How can a binder satisfy a surface where aromatic rings lie among charged side chains and polar loops? This site on a CENP-V/GFA domain-containing protein from Alphaproteobacteria poses that problem: covering its greasy patches is favorable, but any polar group buried along the way needs a new partner to replace water.

The target sequence is: MPDDDLITCSCLCGAVRFQITRPPKLNSCNCSACRRYGALWGYSPPTNARFLQGEDHTVPYLRGEKSLAFHHCATCGCVTHWQGQADDNRAFNLRLADDPRAIDGIRIRQFDGADNWTFLD

The starting binder, a nanobody, is: DVQLVESGGGLVQAGGSLRLSCAASGFTFSMSGMYWGRQAPGKGREWVSFISPGGDRIAYASSVKGRFTISRDNAKNTLYLQMNNLKPEDTALYYCAKAFGNFPDDEFASWGQGTQVTVSS

The predicted pose of the binder on its target:
């Protein structure tokens, strides 16, 4: 892949690192969990993503209907991704980009998970 | 392989009712969020309704709220859409879709071939 298509992300302490091909959009959700995490979700699939290190250094948190788990670094607490519990679907938190400018220009969709369960934009 | 098969479409007079069904296989239906979407001729896909895996969270597009009711039967792996007080603008190909996690994201959903609903004035 060309280097300009890859976004490298790390938690604050550096123990968990991943790469994701620049996604065509990111989702921002205002629900109780996502607004507290401040996450910008890049989906995999369809975007290619892989851990460079520390995938086993995260702690899962299941809530609600427990269809997915939010993961955070066991050391510094950064929310790195969520993982579907019955499939291979993941979303990665691109707030963790090593270069914060790497996500500039990516369309951010605003999702109203708190009230109407629909996109606001 | 995810398979979603819609049925129950047809021709109906304005003000009438139809009930759509979606038979699901190839994934754990009870752990997946599900959508109904629609596509009118010459238009893009439009989100219609969402239901969470356990049925605890339900959402509707504003254009159908109060007229359409989404439901699911996890024992039968079947998703339903009850459509009342149908209008000519509801004419579309209706499809069900499997969510990534619990968010509506039509770019990443698996969906069926659809069932045609035609509402005459």
């Amino acid at each position: 892949m060309p280097d300009d298509d890859l976004i490298t992300c790390s938690c604050l302490c550096g123990a968990v690192r991943f790469q994701i091909t620049r996604p065509p959009k990111l989702n921002s959700c205002n629900c109780s969990a996502c607004r507290r995490y401040g996450a910008l979700w890049g989906y995999s699939p369809p975007t290619n993503a892989r851990f460079l290190q520390g995938e086993d250094h995260t702690v899962p948190y299941l809530r609600g209907e427990k269809s997915l788990a939010f993961h955070h670094c066991a050391t510094c607490g950064c929310v790195t991704h969520w993982q579907g519990q019955a499939d291979d679907n993941r979303a990665f938190n691109l707030r963790l980009a090593d270069d914060p400018r790497a996500i500039d220009g990516i369309r951010i969709r605003q999702f109203d998970g708190a009230d109407n369960w629909t996109f606001l934009d | 392989d995810v398979q979603l098969v819609e049925s129950g479409g047809g021709l109906v007079q304005a003000g009438g009712s139809l009930r759509l069904s979606c038979a699901a296989s190839g994934f754990t239906f009870s752990m997946s969020g599900m959508y109904w979407g629609r596509q009118a001729p010459g238009k893009g896909r439009e989100w219609v309704s969402f239901i969470s895996p356990g049925g605890d969270r339900i959402a509707y597009a504003s254009s159908v709220k109060g007229r359409f009711t989404i439901s699911r039967d996890n024992a039968k792996n079947t998703l339903y859409l009850q459509m009342n007080n149908l209008k000519p603008e509801d004419t579309a190909l209706y499809y069900c879709a499997k969510a990534f996690g619990n968010f509506p994201d039509d770019e990443f959903a698996s969906w069926g071939q659809g069932t045609q609903v035609t509402v005459s004035s």

Every structure and outcome here reflects a prediction model's reading of the interface, and none comes from an experiment. Residues are numbered sequentially along each chain, not by an antibody scheme. Each mutant is made from, and compared with, the best design so far, called the reference.

## Tyrosine at 103

What does F103Y do in the binder's CDR3 loop? It is predicted to be damaging. The replacement adds a hydroxyl to the ring, but neither this mutant nor the starting design can be placed reliably on the target, so contacts cannot explain the result.

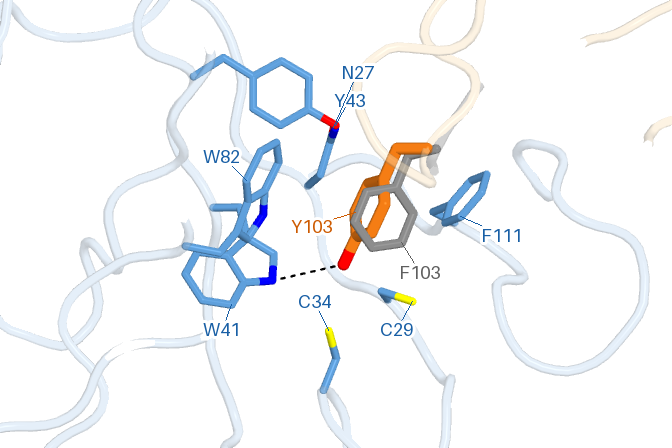
F103Y, with the old side chain in gray, the new one in orange and target residues, including Y43, W82 and F111, in blue. Dashes in these pictures mark polar contacts in a single prediction; only those that persist from model to model count as bonds in the text.

## Aspartate at 108

How does F108D, further along CDR3, fare? It is also predicted to be damaging. A large hydrophobic ring gives way to a small acid, and the binder's placement remains uncertain.

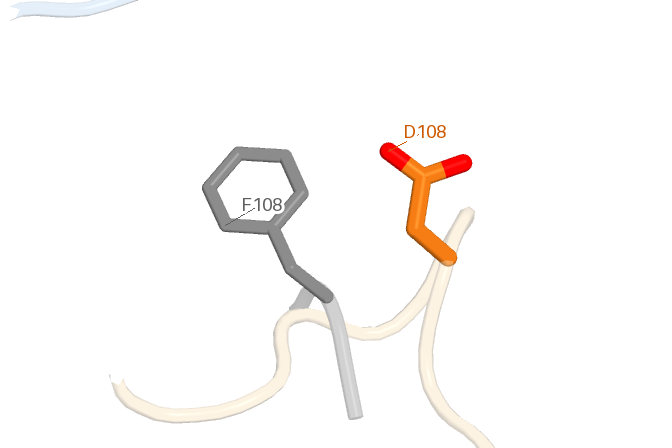
F108D, with the old binder laid onto the new pose and no target residue near enough to draw.

## Threonine at 108

What about F108T? Again the replacement is predicted to be damaging. Threonine is neutral, which suggests that charge is not the whole problem at this position, though no dependable pose supports that inference.

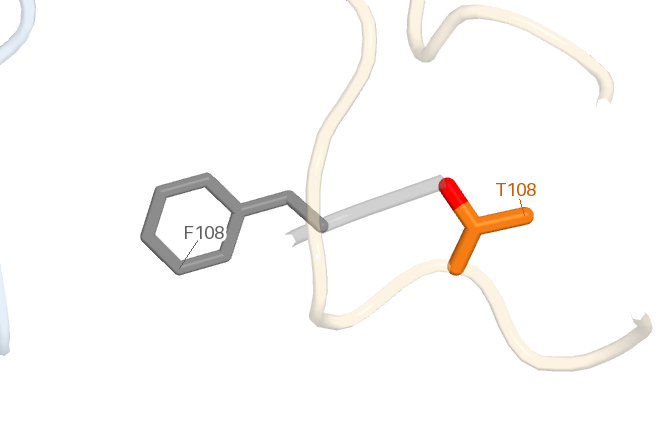
F108T, with the old binder superimposed on the new pose and no target residue within drawing range.

## Positions 52, 56 and 108

What happens with S52I+D56E+F108G? The combination is predicted to be damaging. CDR2 gains a branched hydrophobe and a longer acid, while CDR3 loses a ring. The docking stays unresolved, and no single replacement can be blamed.

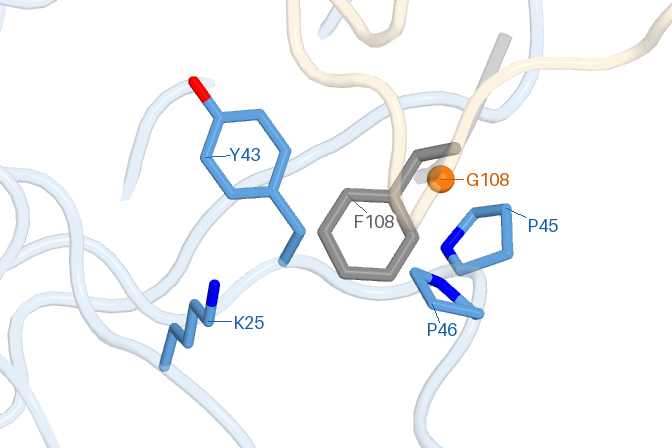
F108G with target residues K25, Y43, P45 and P46.

## Positions 54, 102 and 108

How does G54K+N102L+F108L compare? Adding a lysine to CDR2 and two leucines to CDR3 is predicted to be damaging, with no trustworthy contacts to say why. The starting design remains the reference.

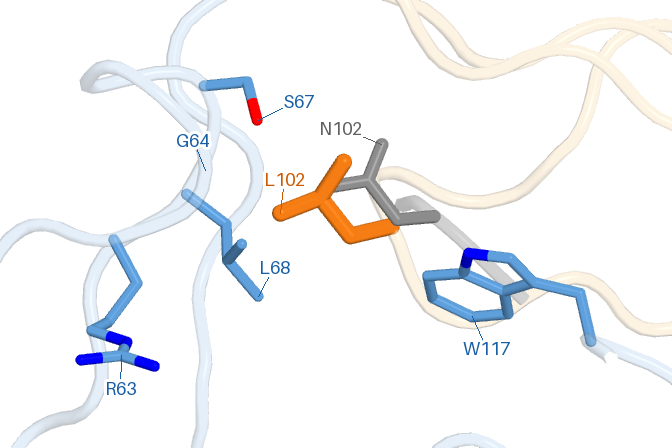
N102L with target residues including S67, L68 and W117.

## Positions 56, 57 and 100

What comes of D56K+R57K+F100Y? This mutant is predicted to be strongly advantageous and becomes the reference. The binder now has a well-defined pose. In CDR2, K56 lies against target E65 and hydrogen-bonds to it through the binder's backbone, while K57 rests on target W117. In CDR3, Y100 nestles among target Y43, P45, W82 and N89, and hydrogen-bonds to the target backbone at S44, P45 and R90.

Removing an acid beside target E65 may relieve repulsion, and tyrosine's hydroxyl can reach backbone groups in a way phenylalanine cannot. The three replacements arrive together, however, so the credit stays with the set.

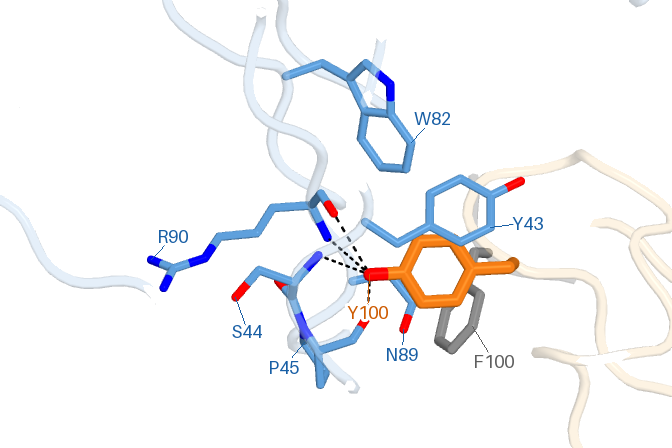
F100Y with target residues Y43, S44, P45, W82, N89 and R90.

## Histidine at 100

What is the effect of Y100H? It is predicted to be severely damaging. Histidine still touches target Y43, P45 and N89, but loses W82 and all three hydrogen bonds to the target backbone. A new hydrogen bond to target N89 and a contact between binder M31 and target Q85 do not compensate. The smaller ring probably cannot span the pocket.

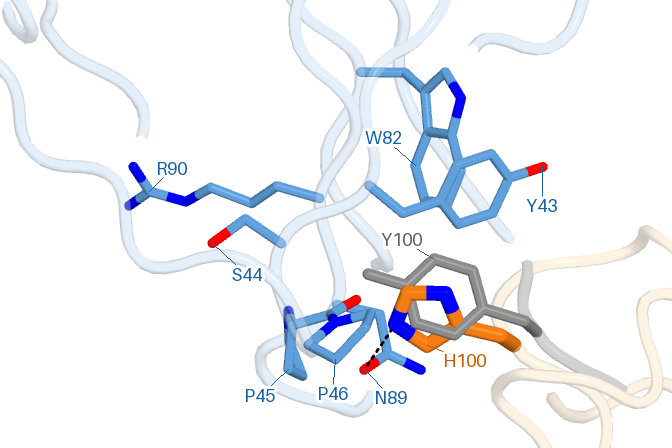
Y100H with target residues including Y43, P45, W82 and N89.

## Serine at 99

How does the neighboring replacement A99S turn out? It is predicted to be highly damaging. Alanine only grazes target N89, and serine holds no consistent contact. Binder Y100 also loses its hydrogen bond to the backbone of target S44, so the added hydroxyl may disturb how CDR3 presents the tyrosine.

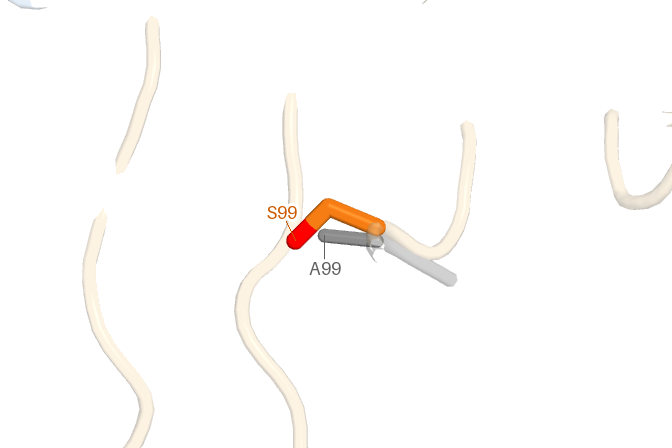
A99S, with no target residue close enough to show.

## Histidine at 102

What does N102H change in CDR3? The replacement is predicted to be damaging. Asparagine hydrogen-bonds to target S67 and, through its own backbone, to target W117. Histidine gives up both bonds and leans on target L68 instead, perhaps because its ring cannot reproduce the compact amide's geometry.

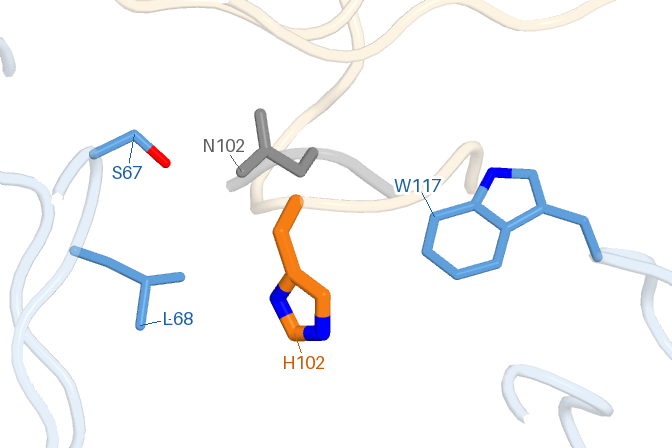
N102H with target residues S67, L68 and W117.

## Positions 28, 50 and 100

What follows from T28N+F50Y+Y100H, one replacement in each CDR? Together they are predicted to be severely damaging. In the reference, binder T28 meets target A86, binder F50 meets target W117 and Y100 fills its pocket, whereas the mutant has no reliable pose. Y100H is costly alone and probably contributes, but the other two cannot be judged separately.

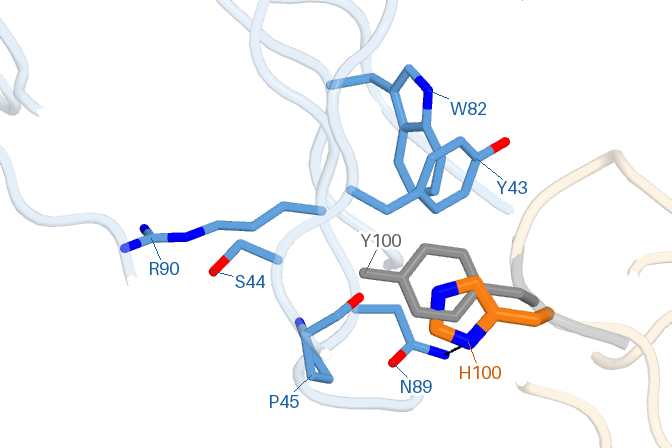
Y100H in the triple mutant, with target residues including Y43, W82 and R90.

## Tryptophan at 50

How does the binder respond to F50W in CDR2? This single replacement is predicted to be very damaging. Phenylalanine sits against target W117, but with tryptophan the whole docking arrangement becomes uncertain. The double ring may be too bulky for the space.

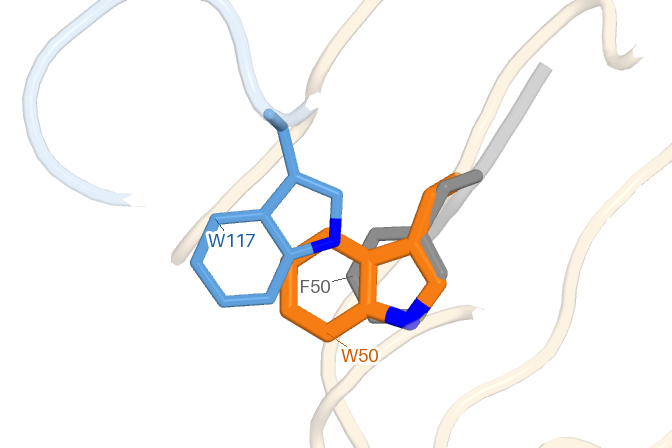
F50W with target residue W117.

## Histidine at 53

And P53H, in the same loop? It too is predicted to be severely damaging. Proline only brushes target E65 and S67, yet the mutant cannot be placed with confidence. Such light contacts do not explain the loss; proline's rigid backbone may help shape CDR2.

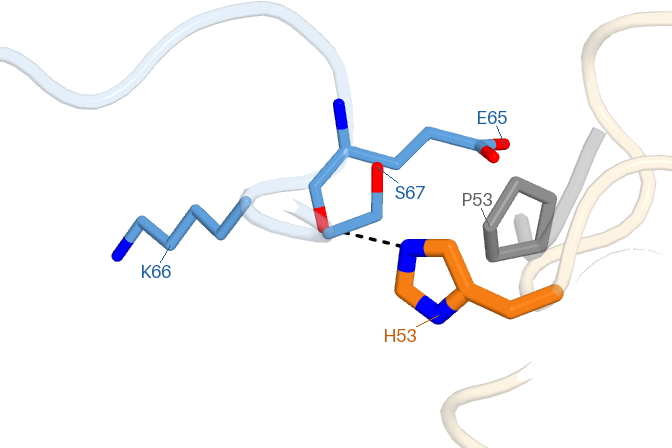
P53H with target residues E65, K66 and S67.

## Phenylalanine at 104

What does P104F do to CDR3? The mutant is predicted to be damaging. Proline fits against target F111, whereas phenylalanine merely skims F111, W117 and F119. Binder W47 and A59 gain contact with target N116, and binder D106 forms a salt bridge with target R109, but binder N102 loses its backbone hydrogen bond to target W117. The interface seems to shift, gaining contacts elsewhere at the expense of local fit.

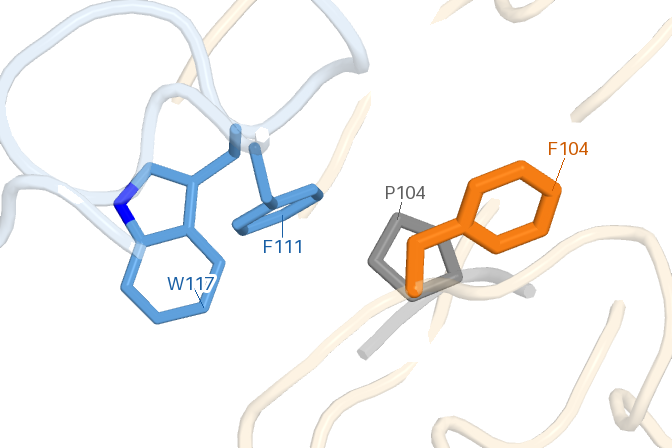
P104F with target residues F111 and W117.

## Isoleucine at 103

How does F103I fare? It is predicted to be strongly advantageous, and the mutant becomes the reference. Phenylalanine contacts target W82 and F111; isoleucine leaves W82, keeps F111 and adds W117 and F119. Elsewhere, binder M31 reaches target S67, binder N102 meets target L68, and the backbone of binder G55 hydrogen-bonds to target E65. The compact, branched side chain plausibly fits this aromatic cluster better and lets all three loops settle against the target.

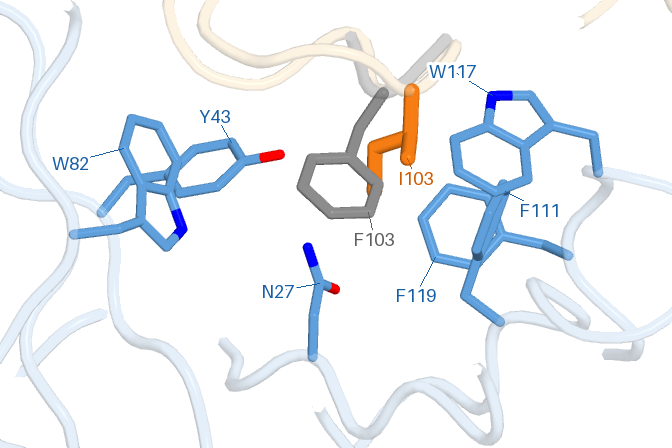
F103I with target residues including W82, F111, W117 and F119.

## Positions 53, 54 and 100

What results from P53G+G54L+Y100R? The set is predicted to be severely damaging. In the reference, binder P53 rests on target S67, the backbone of binder G54 bonds to target E65, and Y100 occupies its pocket. The mutant has no dependable pose. Altered CDR2 flexibility and a charge in the tyrosine's place are both plausible causes, but neither is isolated.

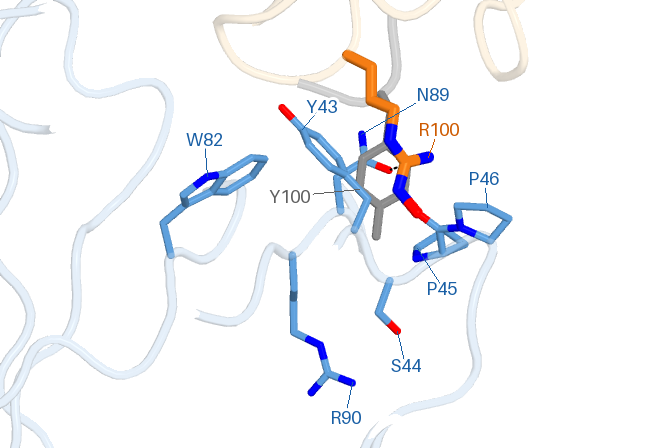
Y100R with target residues including Y43, P45, W82 and R90.

## The resulting design

The best design overall carries D56K+R57K+F100Y+F103I. Against the start, this combination is predicted to be strongly advantageous, and its interface is modelled with confidence.

Its sequence is: DVQLVESGGGLVQAGGSLRLSCAASGFTFSMSGMYWGRQAPGKGREWVSFISPGGKKIAYASSVKGRFTISRDNAKNTLYLQMNNLKPEDTALYYCAKAYGNIPDDEFASWGQGTQVTVSS

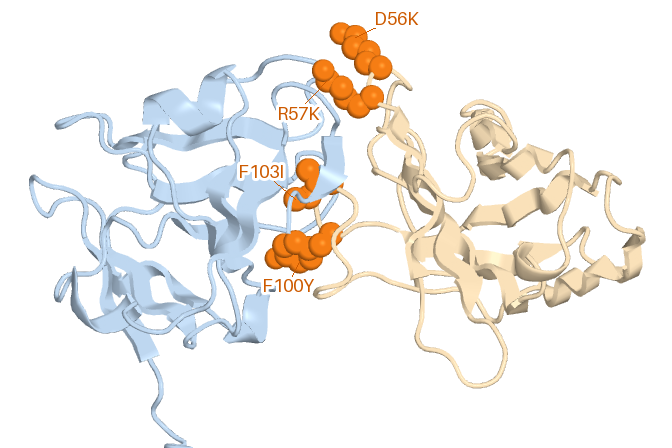
The whole final complex, with the target in pale blue, the binder in pale orange and the side chains that differ from the start as orange spheres.

What does this target want from a binder? In CDR3, the predictions favor tyrosine at 100, pairing ring packing with hydrogen bonds to the target backbone. They also favor a small amide at 102, a branched hydrophobe at 103 for target F111, W117 and F119, and proline at 104. Binder F108 covers target Y43 and P45. Salt bridges link binder D105 and E107 to target K25 and binder K98 to target D87, though no mutant tests them.

In CDR2, the predictions favor phenylalanine at 50 against target W117, proline at 53, and a turn whose backbone bonds to target E65. Lysines at 56 and 57 are supported only in company with Y100. The changes to avoid are bulkier rings at 50, 53, 102 and 104, serine at 99, and giving up either Y100 or F108.